Student: The target is a cupin superfamily protein from Gammaproteobacteria, possibly just one domain. The site lies mostly on its strands, and the binder is a nanobody.

Target sequence: MDKILVEHHASPAKLEVIGVYDWPIWTRDVSTFPWHYEKREVCYFLEGEAIVTPDGGEPVTLGRGDFVTFPAGLSCTWDIRAPVRKHYDLG

Starting nanobody: EVQLQASGGGLVQAGGSLRLSCAASRSIFSFYEMGWYRQAPGKQRELVASIFLGGYTYYPDSVKGRFAISRDNAENTVYLQMNSLKPEDTAVYYCNTMAYDGSDFWGQGTQVTVSS

A model of the two together, with the target as the first chain:
Amino acid sequence: MDKILVEHHASPAKLEVIGVYDWPIWTRDVSTFPWHYEKREVCYFLEGEAIVTPDGGEPVTLGRGDFVTFPAGLSCTWDIRAPVRKHYDLG
Amino acid sequence: EVQLQASGGGLVQAGGSLRLSCAASRSIFSFYEMGWYRQAPGKQRELVASIFLGGYTYYPDSVKGRFAISRDNAENTVYLQMNSLKPEDTAVYYCNTMAYDGSDFWGQGTQVTVSS
């Protein structure tokens, strides 16, 4: 199983080239919920703070400026600590 | 807009079973996730089952092995089969869906009361 990939300071040029800002927006208030990725998801965090813990794995802290890839087949728990806004694309 | 209709609650003795239904006014394939929550008086609402578009299911430890979520695509309905019911399962049960943009829609609740 592939792991969550995080680029903490994604280059603005890279984001423009791949078209991240044209992707749809996902938002969620402070909450905790399970999640399952049937497809790979690529996303870019605009605001917020979340801790994502893969089942049987180590927690990953995510926030503003993070460019993140969630692998297909991942099961995890999201713990949103500050309201999240992110662009997302499903593979 | 999406309308969700939860039904099937009632009074049951401990050890008994109930089957809850949540009918959606639109295709359930319009949602990434559908779930059941419950809330007892004075307690926080808690998730008891989720089903994802591809069929993956999730249950917290408190109900795992006793509750089963399923769906009927032809009827646009999600079910919660509750077995081996305990008095602590007494609550109002709500169904919910989550759209791909993170927004959610809630059904009206149905009361489940488990007597000892």

Tutor: Every structure and effect on binding here comes from computation, not measurement. Numbering runs sequentially along each chain, with no antibody scheme. Each round makes swaps in the working design, the best nanobody so far.

Student: What does F52V+G55K+D104K do?

Tutor: It scores below the start. In CDR2, F52 rests against target W35 and H36, and G55 grazes target E38; in CDR3, D104 forms a salt bridge with target R28. The variant has no reliable pose, but losing a ring or reversing a charge could be responsible.

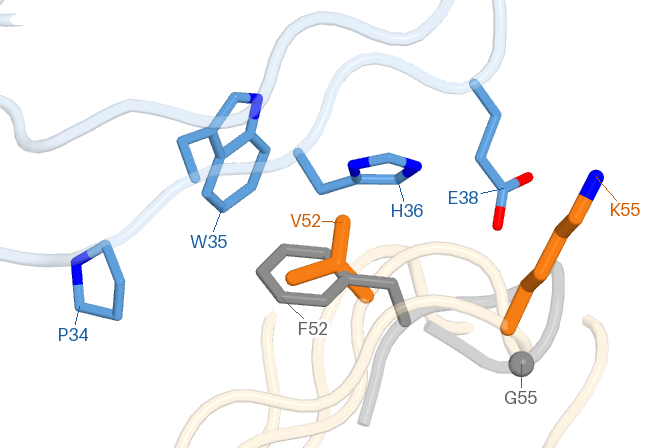
F52V and G55K overlaid on the earlier pose near target W35, H36 and E38, with old side chains gray, new ones orange and target residues blue. Dashes in these pictures mark polar contacts in a single prediction; some don't hold up in repeat predictions, and the text doesn't count them.

Student: And L53F+G54S+Y56D, all in CDR2?

Tutor: That is expected to hurt. Originally, L53 brushes target E38, G54's backbone hydrogen-bonds to it, and Y56 lies against target H36 while bonding to S75. The new contacts are uncertain, so blame cannot be assigned.

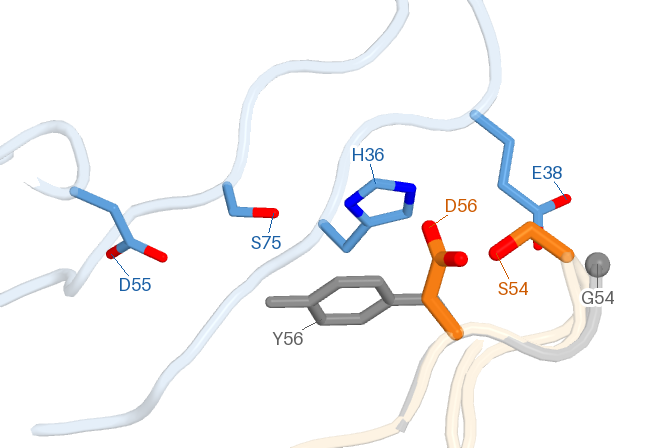
Y56D and G54S overlaid on the earlier pose near target H36, E38 and S75.

Student: What about E33M in CDR1?

Tutor: It scores about level, so the start stays. Glutamate and methionine both lean on target W35, suggesting this contact needs no charge.

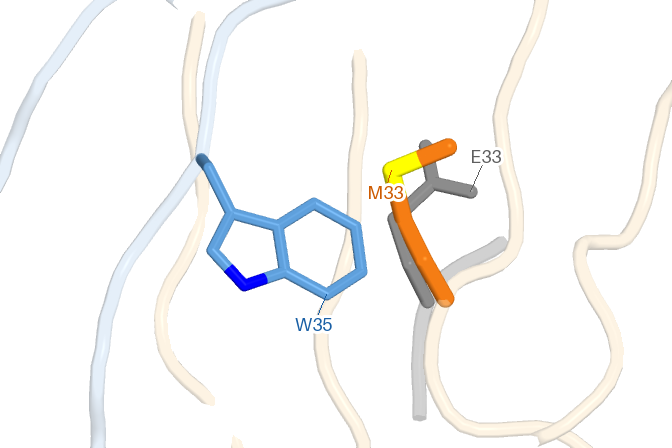
E33M beside target W35.

Student: And I28L, in the same loop?

Tutor: Predicted binding is essentially unchanged. Neither side chain steadily touches the target, and I28 stays.

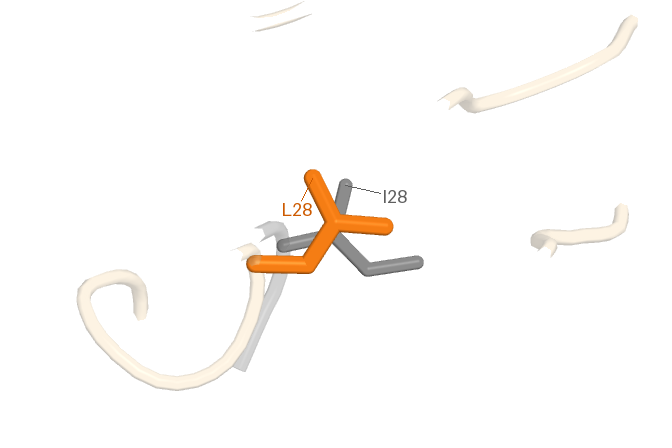
I28L, with no target residue close enough to draw.

Student: How does Y32F+Y56R+Y100D fare?

Tutor: It is predicted to bind worse, with no dependable pose. Each CDR loses a tyrosine: Y32 meets target W35 and bonds to the backbone of H36 and E38, Y56 meets target H36, and Y100 meets target L90. Lost hydrogen bonds and lost ring packing may both matter.

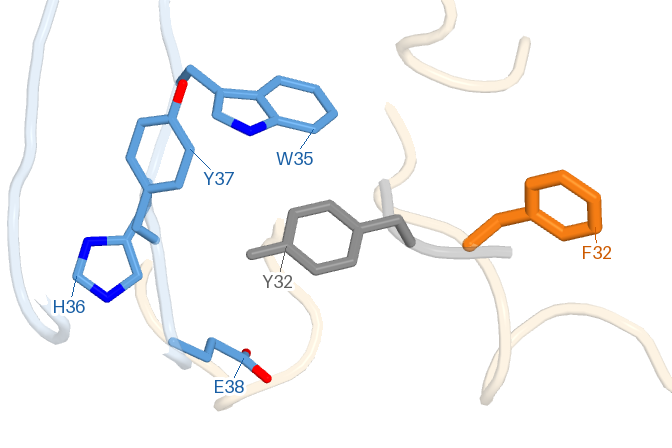
Y32F overlaid on the earlier pose near target W35, H36 and E38.

Student: What about E33M+L53R+A99R?

Tutor: It scores far above the start and becomes the working design. R53 forms a salt bridge with target E38, which leucine only brushed. M33 trades packing on target W35 for a light touch on P34, and CDR3's R99 grazes target W35, where alanine had no steady contact.

Elsewhere, Y32 gains packing against target E38, while Y100 gains packing on target W35 and a hydrogen bond to E41. The charge pairing is a plausible contributor, especially as E33M alone is neutral, but no round isolates it.

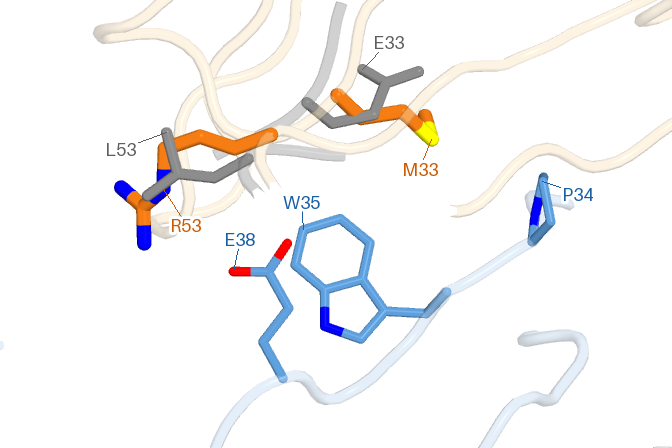
E33M and L53R with target P34, W35 and E38.

Student: What does Y32F do alone?

Tutor: It is predicted to diminish binding sharply, leaving the pose unresolved. Phenylalanine keeps the ring that meets target W35 and E38 but lacks the hydroxyl, so the bonds to the target backbone at H36 and E38 probably matter greatly.

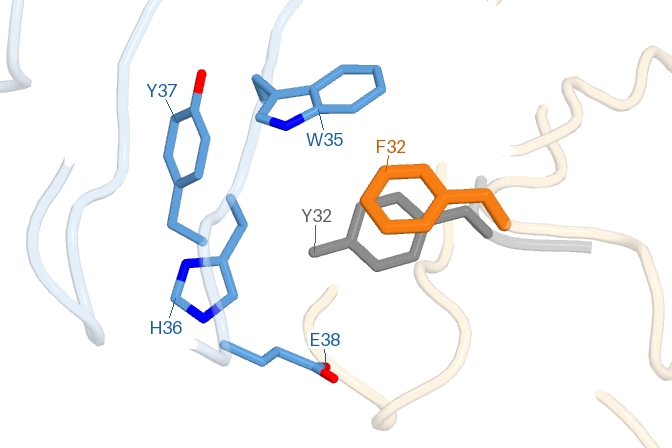
Y32F with target W35, H36 and E38.

Student: And F52L?

Tutor: It scores far below the working design and cannot be placed reliably. Leucine is still hydrophobic, so target W35 and H36 seem to favor the broad, flat face of a ring.

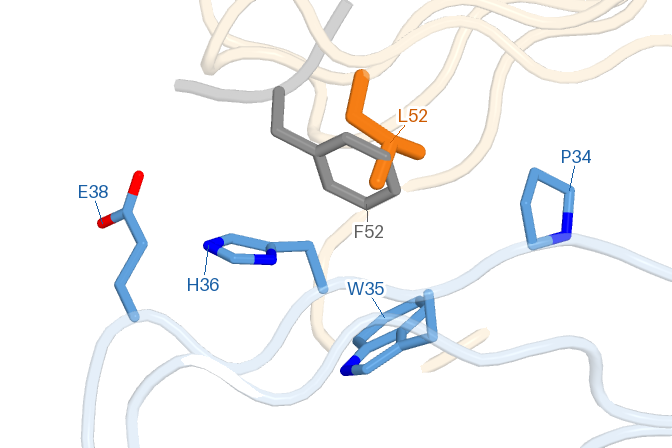
F52L with target P34, W35 and H36.

Student: How about Y56F?

Tutor: It scores about the same, and Y56 stays. The ring still rests on target H36 and S75, while hydrogen bonds to target D55 and S75 disappear. Unlike Y32's hydroxyl, this one looks dispensable.

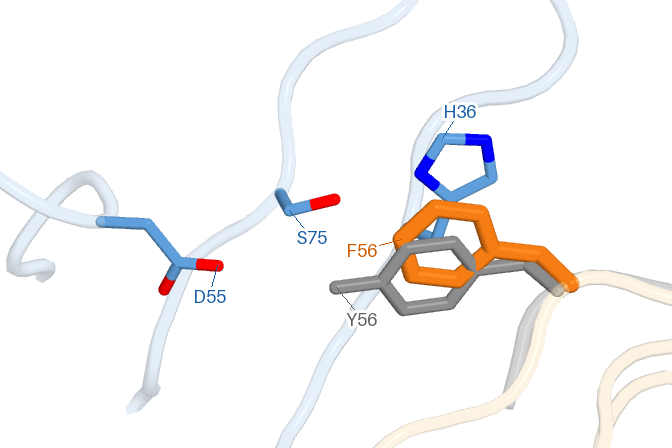
Y56F with target H36, D55 and S75.

Student: What comes of S50A+G54P+G102K?

Tutor: It is expected to hurt badly, and no clear pose emerges. Beforehand, CDR2's S50 skims target P34, while the backbones of G54 and CDR3's G102 bond to target E38 and R28, respectively. Proline lacks an amide hydrogen and lysine adds a positive charge near that arginine; either could interfere.

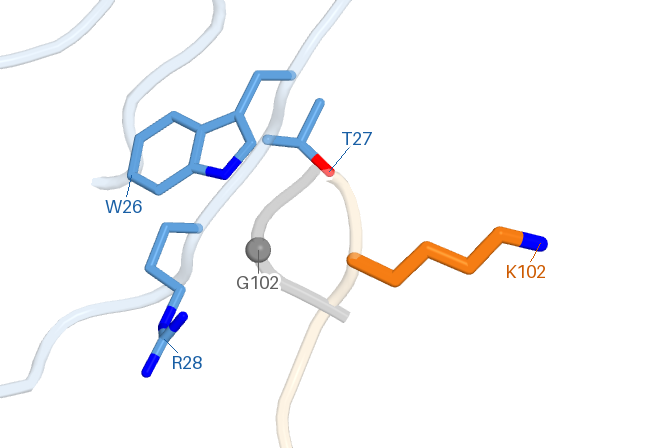
G102K with target W26, T27 and R28.

Student: And F52L+Y100M+G102A?

Tutor: It is predicted to bind far worse, with uncertain placement. In the working design, Y100 nestles among target W35, E41, Y88 and L90, bonding to E41 and, through its backbone, to target W26. Methionine lacks its ring and hydroxyl, but F52L alone is already very costly, so the other swaps cannot be judged.

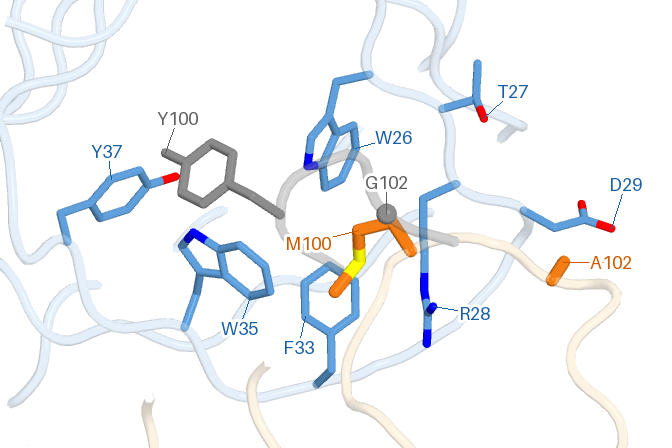
Y100M and G102A overlaid on the earlier pose near target W26, R28 and W35.

Student: What about Y32E+Y56M+Y100Q?

Tutor: This scores below the working design. E32 retains only target W35, M56 only target H36, and Q100 only target Y88; the tyrosines' hydrogen bonds vanish. New packing by M33 on target W35 and F52 on target P34 apparently cannot compensate.

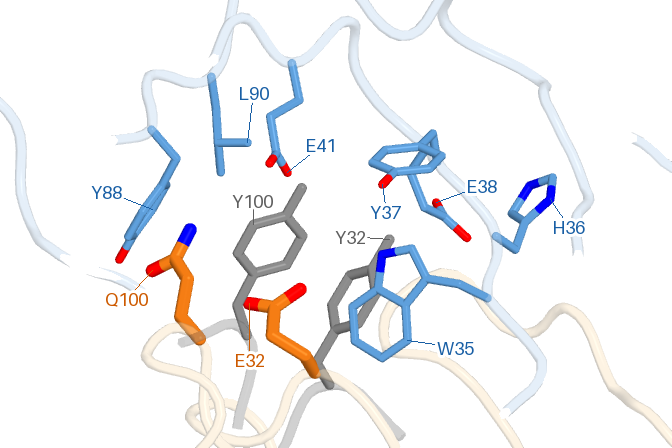
Y100Q and Y32E with target W35, E38, E41 and Y88.

Student: How does Y58V in CDR2 do?

Tutor: It is predicted to boost binding and joins the working design. Both residues sit against target P34. A compact hydrophobic side chain may suit that proline, but the contacts do not explain the gain.

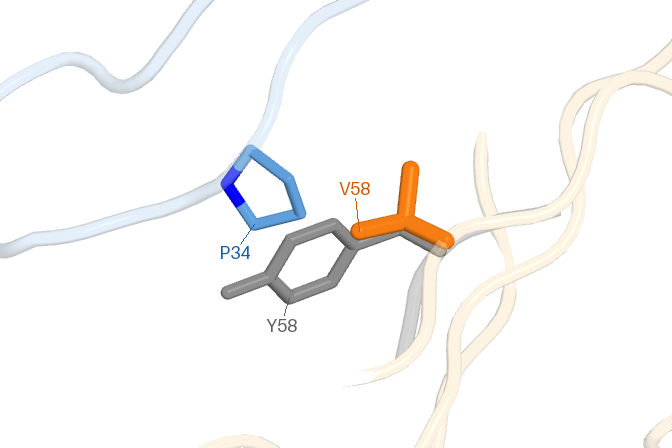
Y58V beside target P34.

Student: And S50N+F52Y+D101Q?

Tutor: That is expected to hurt greatly, and the pose is unreliable. It enlarges the residue beside target P34, adds a hydroxyl to the ring against target W35 and H36, and replaces CDR3's D101, whose backbone pairs with that of target T27. Crowding is possible, but the effects cannot be separated.

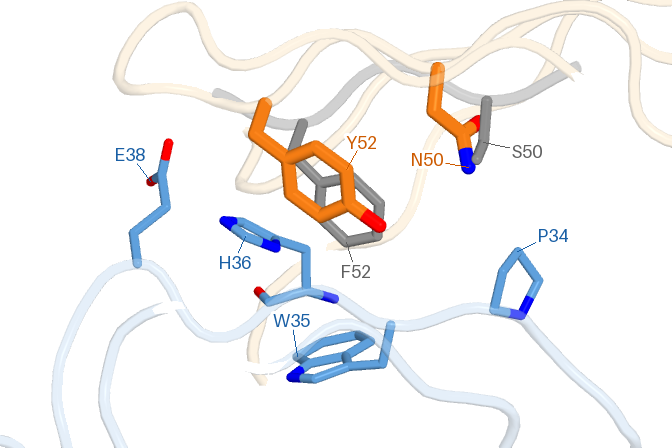
F52Y and S50N with target P34, W35 and H36.

Student: What about R99I+D101E+G102P, all in CDR3?

Tutor: It scores far below the working design, without a trustworthy pose. R99 only grazes target W35, but D101 and G102 make backbone bonds to target T27 and R28. Proline might distort this stretch, though it is not tested alone.

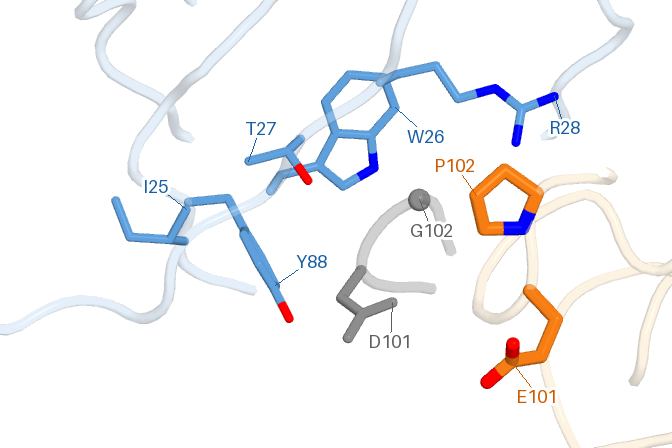
D101E and G102P overlaid on the earlier pose near target T27 and R28.

Student: What does Y100W do?

Tutor: The variant is predicted to bind much worse, and its contacts are unresolved. Tryptophan may be too bulky for the space among target W35, Y88 and L90, and it lacks a hydroxyl to offer target E41.

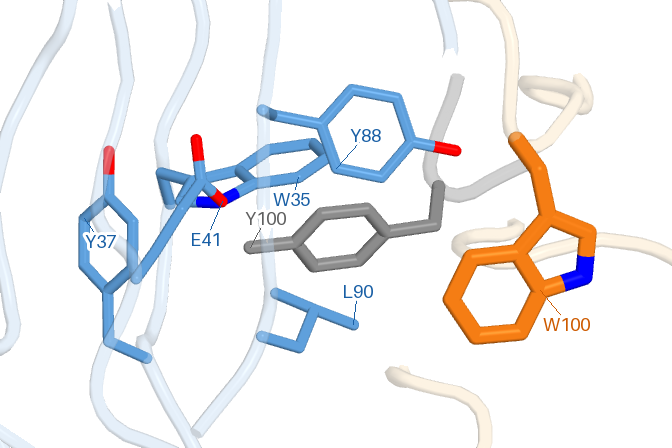
Y100W with target W35, E41, Y88 and L90.

Student: And D101M?

Tutor: It is predicted to diminish binding greatly. Methionine settles against target Y88, and the backbone bond to target T27 is lost. Aspartate may help shape the loop, which would explain why a side chain matters to a backbone contact.

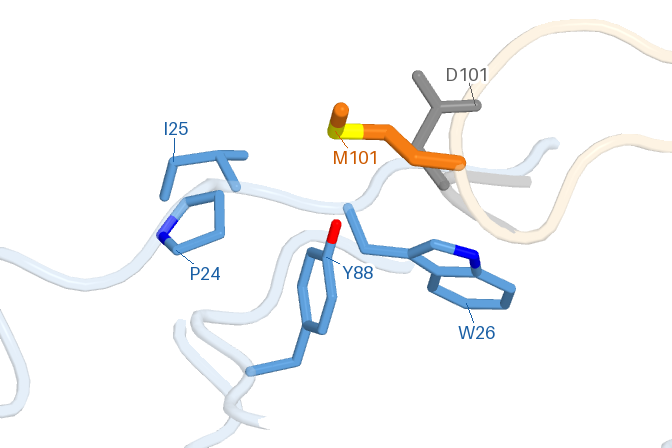
D101M with target I25, W26 and Y88.

Student: How about S103K in CDR3?

Tutor: It is expected to help and is carried forward. Serine and lysine both merely skim target T27 and R28, so the contacts leave the reason open.

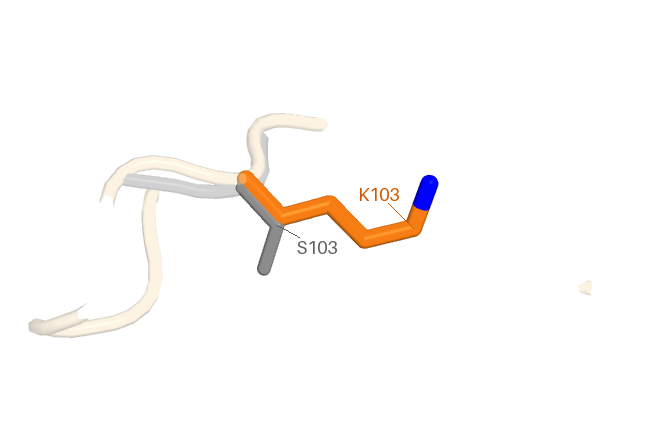
S103K, with no target residue close enough to draw.

Student: And Y32T+D101G+G102R?

Tutor: It scores far below the working design and has no convincing pose. Threonine probably cannot reach the target backbone as Y32 does, while the other swaps may disturb the bonds to target T27 and R28.

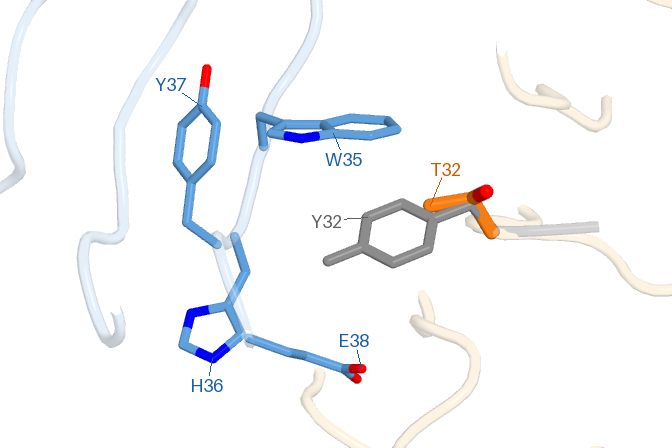
Y32T with target W35, H36 and E38.

Student: Which design comes out best?

Tutor: The one carrying E33M+L53R+Y58V+A99R+S103K, which scores far above the start and has a confidently predicted interface.

Its sequence: EVQLQASGGGLVQAGGSLRLSCAASRSIFSFYMMGWYRQAPGKQRELVASIFRGGYTVYPDSVKGRFAISRDNAENTVYLQMNSLKPEDTAVYYCNTMRYDGKDFWGQGTQVTVSS

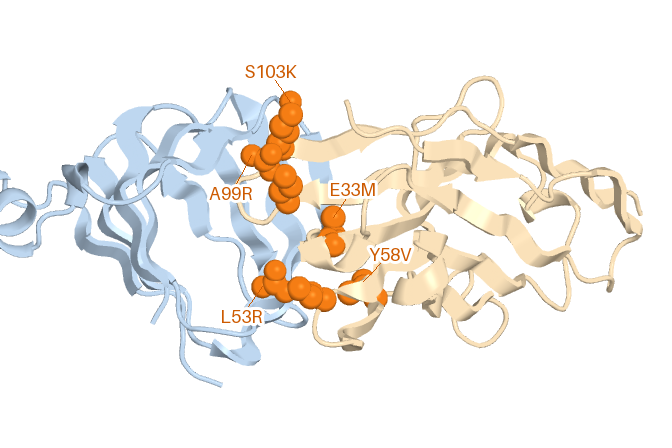
The final complex, with the target pale blue, the binder pale orange and side chains that differ from the start as orange spheres.

Student: So what does this target want from a binder?

Tutor: The predictions favor specific aromatics around target W35: tyrosine at binder position 32 to bond with the target backbone, phenylalanine at 52, and tyrosine at 100 to reach target E41. At 56, either tyrosine or phenylalanine serves. Binder M33, L47 and V58 give target P34 hydrophobic company, and the unvaried M98 lies against target R28, F33 and W35.

They also favor keeping binder D101 for its backbone pairing with target T27. G54 and G102 supply backbone bonds and D104 a salt bridge, though these are only changed in combinations. Arginines at 53 and 99 are favored as a set with M33, but R53's salt bridge is not among the final design's main contacts. Lysine at 103 is favored for unclear reasons.

The swaps to avoid, by these predictions, are those that strip Y32's hydroxyl, remove F52's ring, enlarge Y100 or disturb CDR3's backbone bonds, however conservative they look.